# Substitutions in a minibinder against Legionella single-stranded DNA-binding protein

The target is single-stranded DNA-binding protein from Legionella.

Target sequence: MTASLNRVQLIGNLGADPKSIAGKDGQSFVTATLATNESFKQNDEWQTRVEWHQLVLFGKLTKVAEYLKKGSQVYLEGKLRSNQWTDNEGKPRQALSIVVSHIQLLSPPKSADESSNKTAEEHMAQMREMLQPDSEEIPF

Starting binder sequence: SNELANAAARAILKVLKELGLLKKYAIRAAMEYEEDGQEYAAFILRRKASKGKPPKDYALIIPGMTEEQIYNKAYDIIEEIVKEN

Here is the predicted structure of the unmutated complex.
């Protein structure tokens, strides 16, 4: 038996209100996106790289999502999952998400910062266009 | 591994094909999770936009079971979703 570790810990801000996806018999789960920022120096100028993470919340954690909104700052723990399936055309699809095991609201939403490269809304719109074709797949 | 999610996705697509729904519905996401020792495959099934109707997403959650049981479970869930539309 081989030991392994699959753990993610992040602090960041939600890119949009979490989306609750209803199923049958009261089943549901929640998807969300999280932005993390990294500052680095390039050519004597500070730059910011934004990394977008796809989150999924199951079970009891879906109730916590009711307290979260676009811009909420959260601490989370979870596991990386590579989601794979075959689409309607028989083509394999793959997406990466974080299955959240713990999430905690740290601060309420803040105003968007228009002085940055792009607003969170613009990044989320671009990601949605890339990740939500009509008939193919959603990575989250 | 993604064995449960793959088996469930195959079952969902088979059901959609048998009901003539491949052009109206699509799998948008698939993942596995575990809760209380039980494995689950979770999917977003999207009813695509049509004239006068925006798209709508449905959660499908299928517990680990045999492939035949997975197929039957997927069939029942999808049939219920279709009846609501």
């Amino acid at each position: 038996m081989t030991a392994s570790l699959n753990r993610v810990q992040l602090i960041g801000n939600l890119g949009a209100d979490p989306k609750s996806i209803a199923g049958k018999d009261g089943q549901s789960f929640v998807t969300a996106t999280l932005a993390t920022n990294e500052s680095f120096k390039q050519n004597d100028e500070w730059q910011t790289r934004v990394e977008w993470h796809q989150l999924v919340l199951f079970g009891k954690l879906t109730k916590v999502a009711e307290y979260l909104k676009k811009g909420s700052q959260v601490y989370l723990e979870g596991k990386l999952r590579s989601n794979q399936w075959t689409d309607n055309e028989g083509k394999p699809r793959q997406a990466l998400s974080i299955v959240v095991s713990h999430i905690q609201l740290l601060s309420p939403p803040k105003s968007a910062d228009e002085s940055s490269n792009k607003t969170a809304e613009e990044h989320m719109a671009q990601m949605r266009e890339m990740l939500q074709p009509d008939s193919e797949e959603i990575p989250f | 591994s993604n064995e449960l999610a793959n088996a469930a996705a195959r079952a969902i697509l088979k059901v959609l094909k048998e009901l003539g729904l491949l052009k109206k519905y699509a799998i948008r996401a698939a993942m596995e999770y575990e809760e209380d020792g039980q494995e689950y495959a979770a999917f977003i099934l999207r009813r695509k936009a049509s004239k006068g109707k925006p798209p709508k997403d449905y959660a499908l959650i299928i517990p680990g079971m045999t492939e035949e049981q997975i197929y039957n479970k997927a069939y029942d869930i999808i049939e219920e979703i279709v009846k609501e539309n």

Nothing here was measured: the structures and the effects on binding are all computational predictions.

1. Y40K replaces a tyrosine on the binder's second strand that has no steady contact with the target. The change is predicted to help binding, and this variant becomes the parent sequence. The lysine finds no lasting partner either, but the backbone of binder E32 gains a hydrogen bond to target R81, so the benefit is probably indirect.

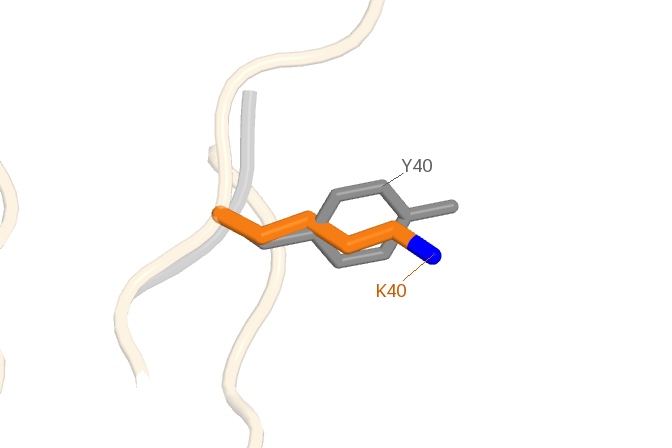
Y40K, with the old side chain gray and the new one orange; target residues, blue in close-ups, are too distant to appear here. Throughout, dashed lines are the polar contacts of just the one model drawn; the text counts only contacts that most of the models share.

2. R46M/A59S alters R46 on strand 2, near the like-charged target K19, and A59 on strand 3, which rests against target I21 and F29 and pairs its backbone with target A22. In the model, this variant looks like a worse binder than the parent sequence. M46 makes no steady contact, while S59 keeps the alanine's contacts and adds hydrogen bonds to the target backbone at A22, G23 and Q27. These may not repay the cost of burying a hydroxyl, though either substitution could be responsible.

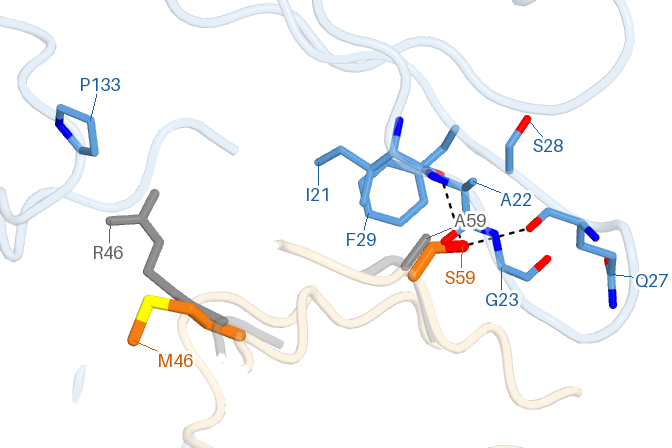
R46M/A59S, with target residues including I21, A22, G23, Q27 and F29.

3. P55I/I81Y changes a loop proline with no steady target contact and a helix 2 isoleucine lying against target K24. The thing to know about this pair is that it greatly weakens the predicted interaction. The binder can no longer be placed reliably. Either a loosened loop or a bulky ring beside K24 might be the cause.

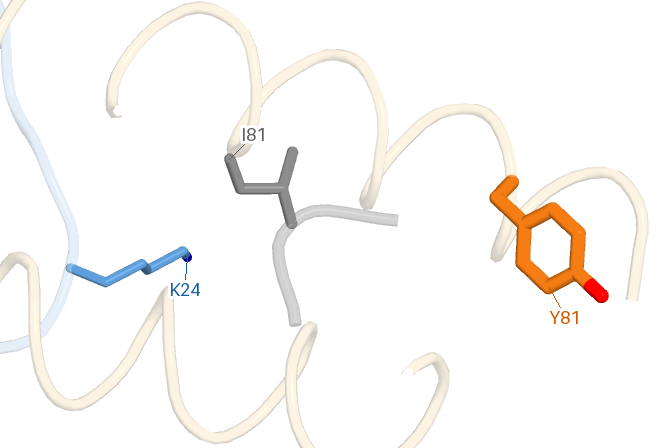
I81Y beside target K24, with the variant overlaid on the parent's pose.

4. Y25Q substitutes a strand 1 tyrosine whose backbone hydrogen-bonds to target N88. After Y25Q, the binder is expected to hold the target far more loosely than the parent sequence does. No dependable binding mode emerges. Glutamine could make the same backbone bond, so the ring may matter for supporting the binder's own fold.

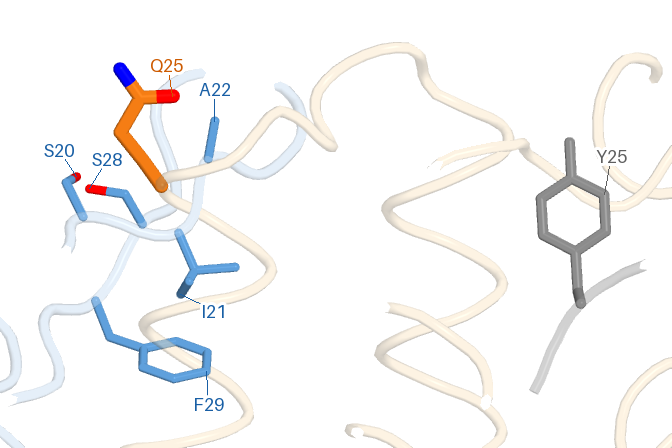
Y25Q overlaid on the parent's pose, with target S20, I21, A22, S28 and F29.

5. Y25N/E84Q changes the same tyrosine along with E84 on helix 2, which forms a salt bridge with target K24. Carrying both, the modelled complex appears far less stable than the parent's. Its geometry is uncertain. Neutralizing the glutamate may contribute, but losing Y25 could be enough, as Y25Q suggests.

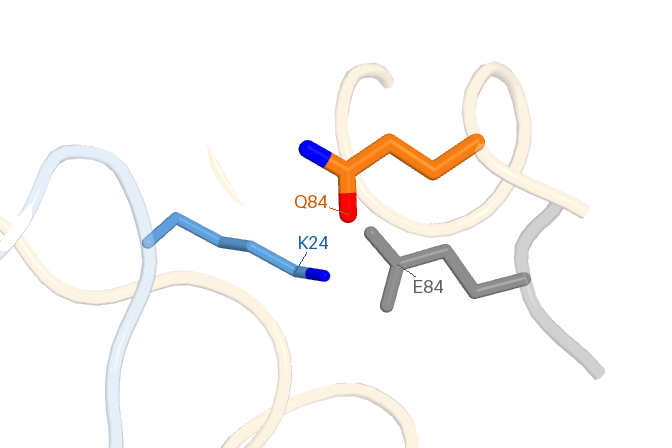
E84Q beside target K24, with the variant overlaid on the parent's pose.

6. I61T replaces a strand 3 isoleucine that sits against target Q27 and F29. Predicted binding by this variant trails far behind that of the parent sequence. The model settles on no clear arrangement. Threonine keeps the branched shape but is smaller and polar, and probably covers the target's phenylalanine poorly.

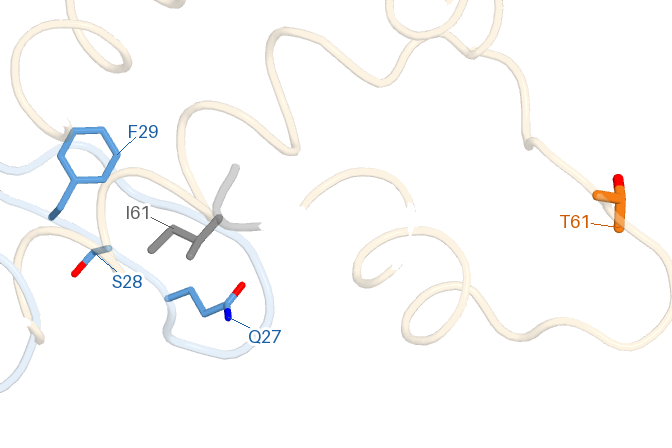
I61T overlaid on the parent's pose, with target Q27, S28 and F29.

7. M31E substitutes a strand 1 methionine that touches target V56, F58 and N83. The change badly hurts computed binding. There is no trustworthy complex to inspect, but a carboxylate would presumably have to shed water against valine and phenylalanine with no countercharge in return.

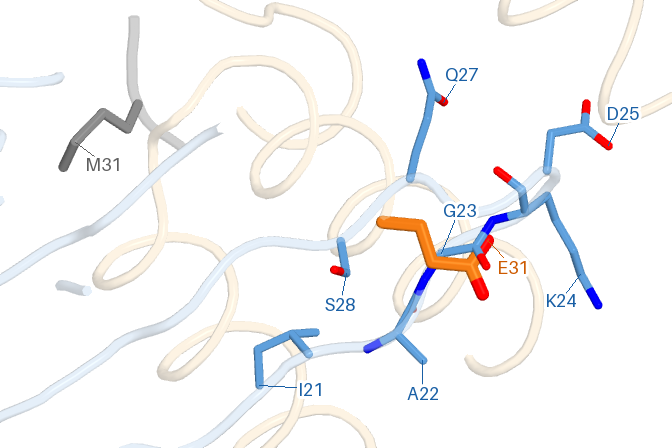
M31E overlaid on the parent's pose, with target I21 through D25, Q27 and S28.

8. Y33M replaces a tyrosine further along strand 1 that leans on target F58. The variant looks, by prediction, like a much worse binder than the parent sequence. Its position on the target is unresolved. Methionine is hydrophobic, but its flexible chain may be a poor replacement for a flat ring against F58.

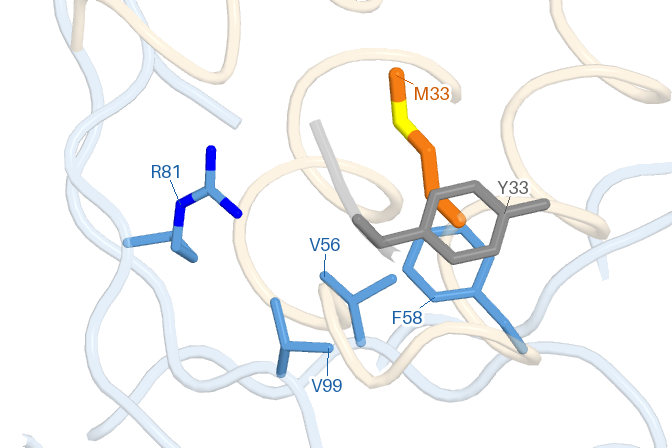
Y33M overlaid on the parent's pose, with target V56, F58, R81 and V99.

9. K48H changes a loop lysine that only grazes target E136. The main point about K48H is that it sharply weakens the modelled interaction. No reliable placement remains, and so slight an original contact does not explain so large a loss.

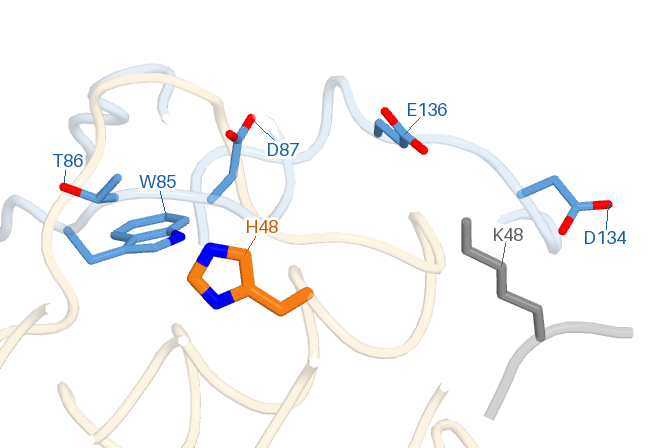
K48H overlaid on the parent's pose, with target W85, T86, D87, D134 and E136.

10. N2S replaces an asparagine near the binder's N terminus that hydrogen-bonds to the backbone of target S82. After N2S, the binder is predicted to grip the target much more loosely than the parent sequence does. The complex is poorly defined. Serine may be too short to reach the target strand as the amide does.

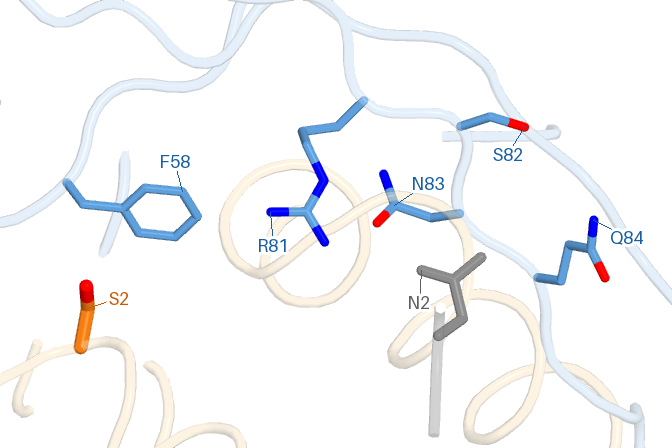
N2S overlaid on the parent's pose, with target F58 and R81 through Q84.

11. D57A/I81R alters D57 on strand 3, salt-bridged to target K19, and I81, which contacts target K24. With these substitutions, the computed complex appears much less stable than the parent's. The model offers no firm orientation. Alanine cannot keep the salt bridge, and arginine would bring positive charge beside a lysine, so either could be to blame.

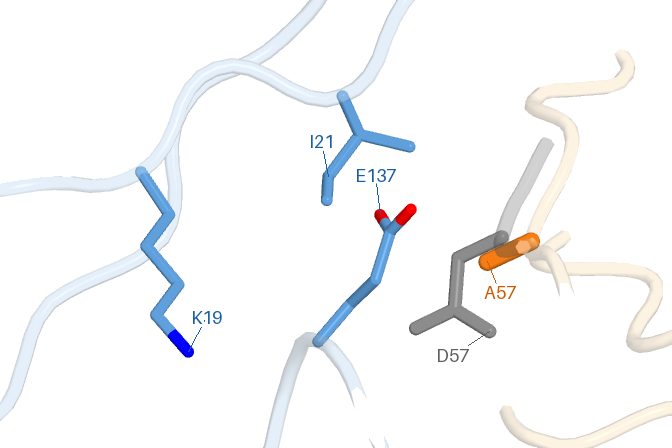
D57A, with target K19, I21 and E137.

12. I81E changes only the helix 2 isoleucine next to target K24. Modelled binding by this variant falls far short of the parent's. Although glutamate could in principle pair with the lysine, no convincing complex forms. The position probably needs a nonpolar side chain, to meet the lysine's hydrocarbon stem or to seat the helix within the binder.

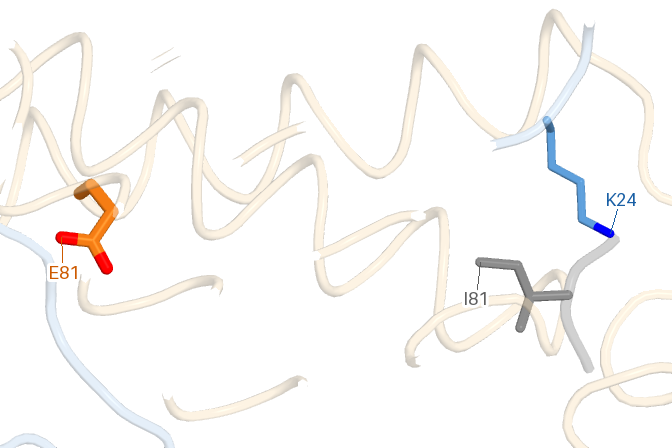
I81E overlaid on the parent's pose, beside target K24.

13. A59M substitutes the strand 3 alanine that contacts target I21 and F29 and shares a backbone hydrogen bond with target A22. The change is expected to hurt binding severely. The binder's placement becomes uncertain. Paired backbones leave little room here, and a long side chain would plausibly push them apart.

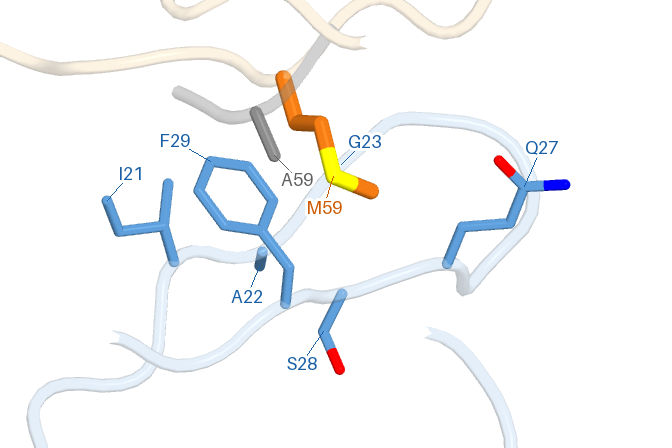
A59M, with target I21, A22, G23, Q27, S28 and F29.

14. R28E reverses the charge of a strand 1 arginine that lies against target E136. In the prediction, this variant looks like a far better binder than the parent sequence, and R28E is carried forward with Y40K. E28 merely brushes target W85. Elsewhere, binder Y58 now meets target K24 and binder A59 settles against target A22, while binder N2 loses its bond to target S82 and binder M31 leaves target N83. Perhaps releasing the target's acidic tail lets the binder seat better along strand 3, since the glutamate's own contact explains little.

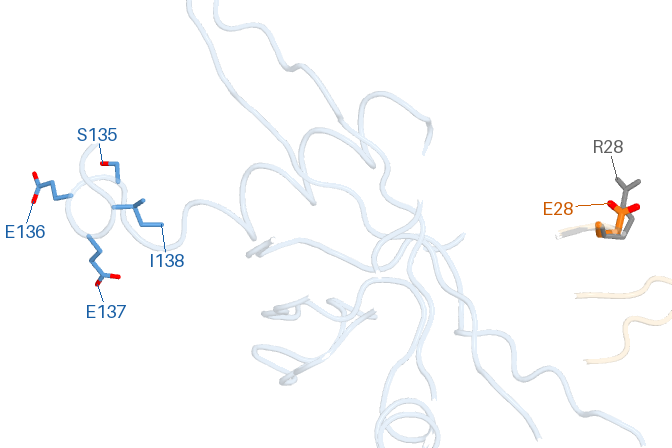
R28E, with target S135, E136, E137 and I138.

15. M31F/E80A changes M31, now touching target V56 and F58, and E80 on helix 2, which rests on target K24. The thing to know about this pair is that it strengthens the predicted interaction, and both substitutions join the parent sequence. Binder F31 keeps target V56, gives up F58 and reaches F29, T31 and S97. A80 still touches target K24, and binder N2 trades contact with target N83 for a hydrogen bond to the Q84 backbone. A ring covering more of the target's sheet is a likely explanation, but neither substitution is tested alone.

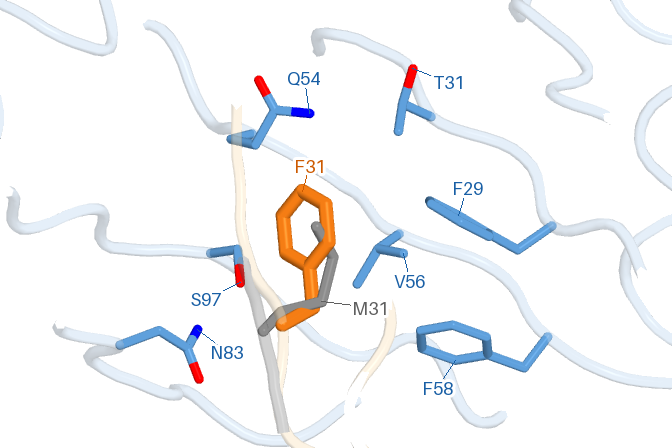
M31F, with target F29, T31, Q54, V56, F58, N83 and S97.

16. A9T replaces a helix 1 alanine in glancing contact with target W85 and T86. After A9T, the binder is predicted to hold on about as tightly as the parent sequence, which is retained. T9 rests against target T86, but binder N2 loses its bond to target Q84, so a small gain and a small loss may cancel.

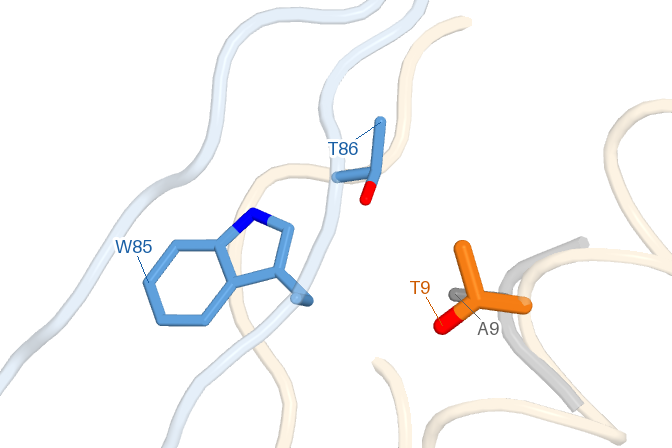
A9T, with target W85 and T86.

17. A30L enlarges a strand 1 alanine that sits on target W85. Carrying A30L, the modelled complex appears about as stable as the parent's, and the substitution is not kept. L30 touches target N83 and W85, and its backbone hydrogen-bonds to N83, while binder N2 again loses target Q84. There seems to be room for leucine, but no net advantage.

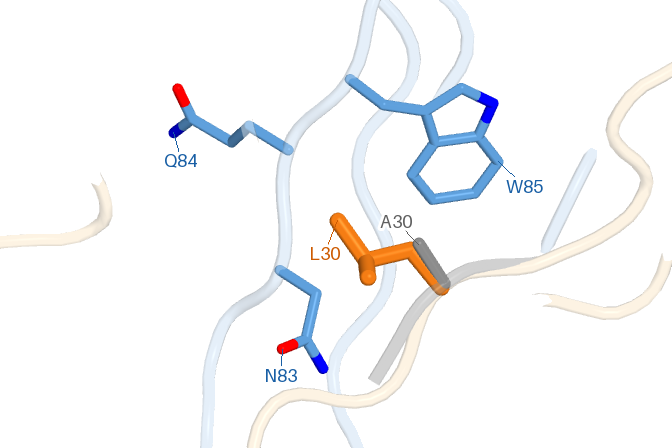
A30L, with target N83, Q84 and W85.

The best design overall is variant 15, which carries R28E/M31F/Y40K/E80A and is predicted to bind far better than the starting sequence, with a confidently modelled interface.

Final binder sequence: SNELANAAARAILKVLKELGLLKKYAIEAAFEYEEDGQEKAAFILRRKASKGKPPKDYALIIPGMTEEQIYNKAYDIIEAIVKEN

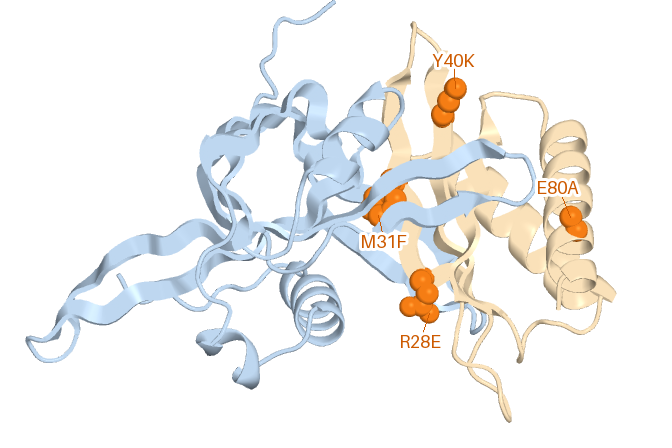
The final complex, with the target pale blue, the binder pale orange and the side chains that differ from the start as orange spheres.

The predictions favor a binder that covers the target's sheet around I21, F29, V56 and F58 with hydrophobic side chains: aromatic F31 and Y33, and aliphatic A42, I44 and I61. Binder position 59 does best as alanine, apparently small enough to let its backbone pair with target A22. Around this core, binder D57 and E84 offer acids to target K19 and K24, while binder Y58, A80 and I81 surround K24. On the other flank, binder I27 and A30 cover target W85, and binder N2 reaches the target backbone. Binder positions 9 and 30 tolerate threonine and leucine, respectively, without gain.

The predictions also favor binder E28, K40, K48 and Y25, whose side chains do little directly at the interface. They argue against charge or polarity at binder positions 31, 61 and 81, bulk at 59, a shorter side chain at 2, and removing the rings at 25 and 33.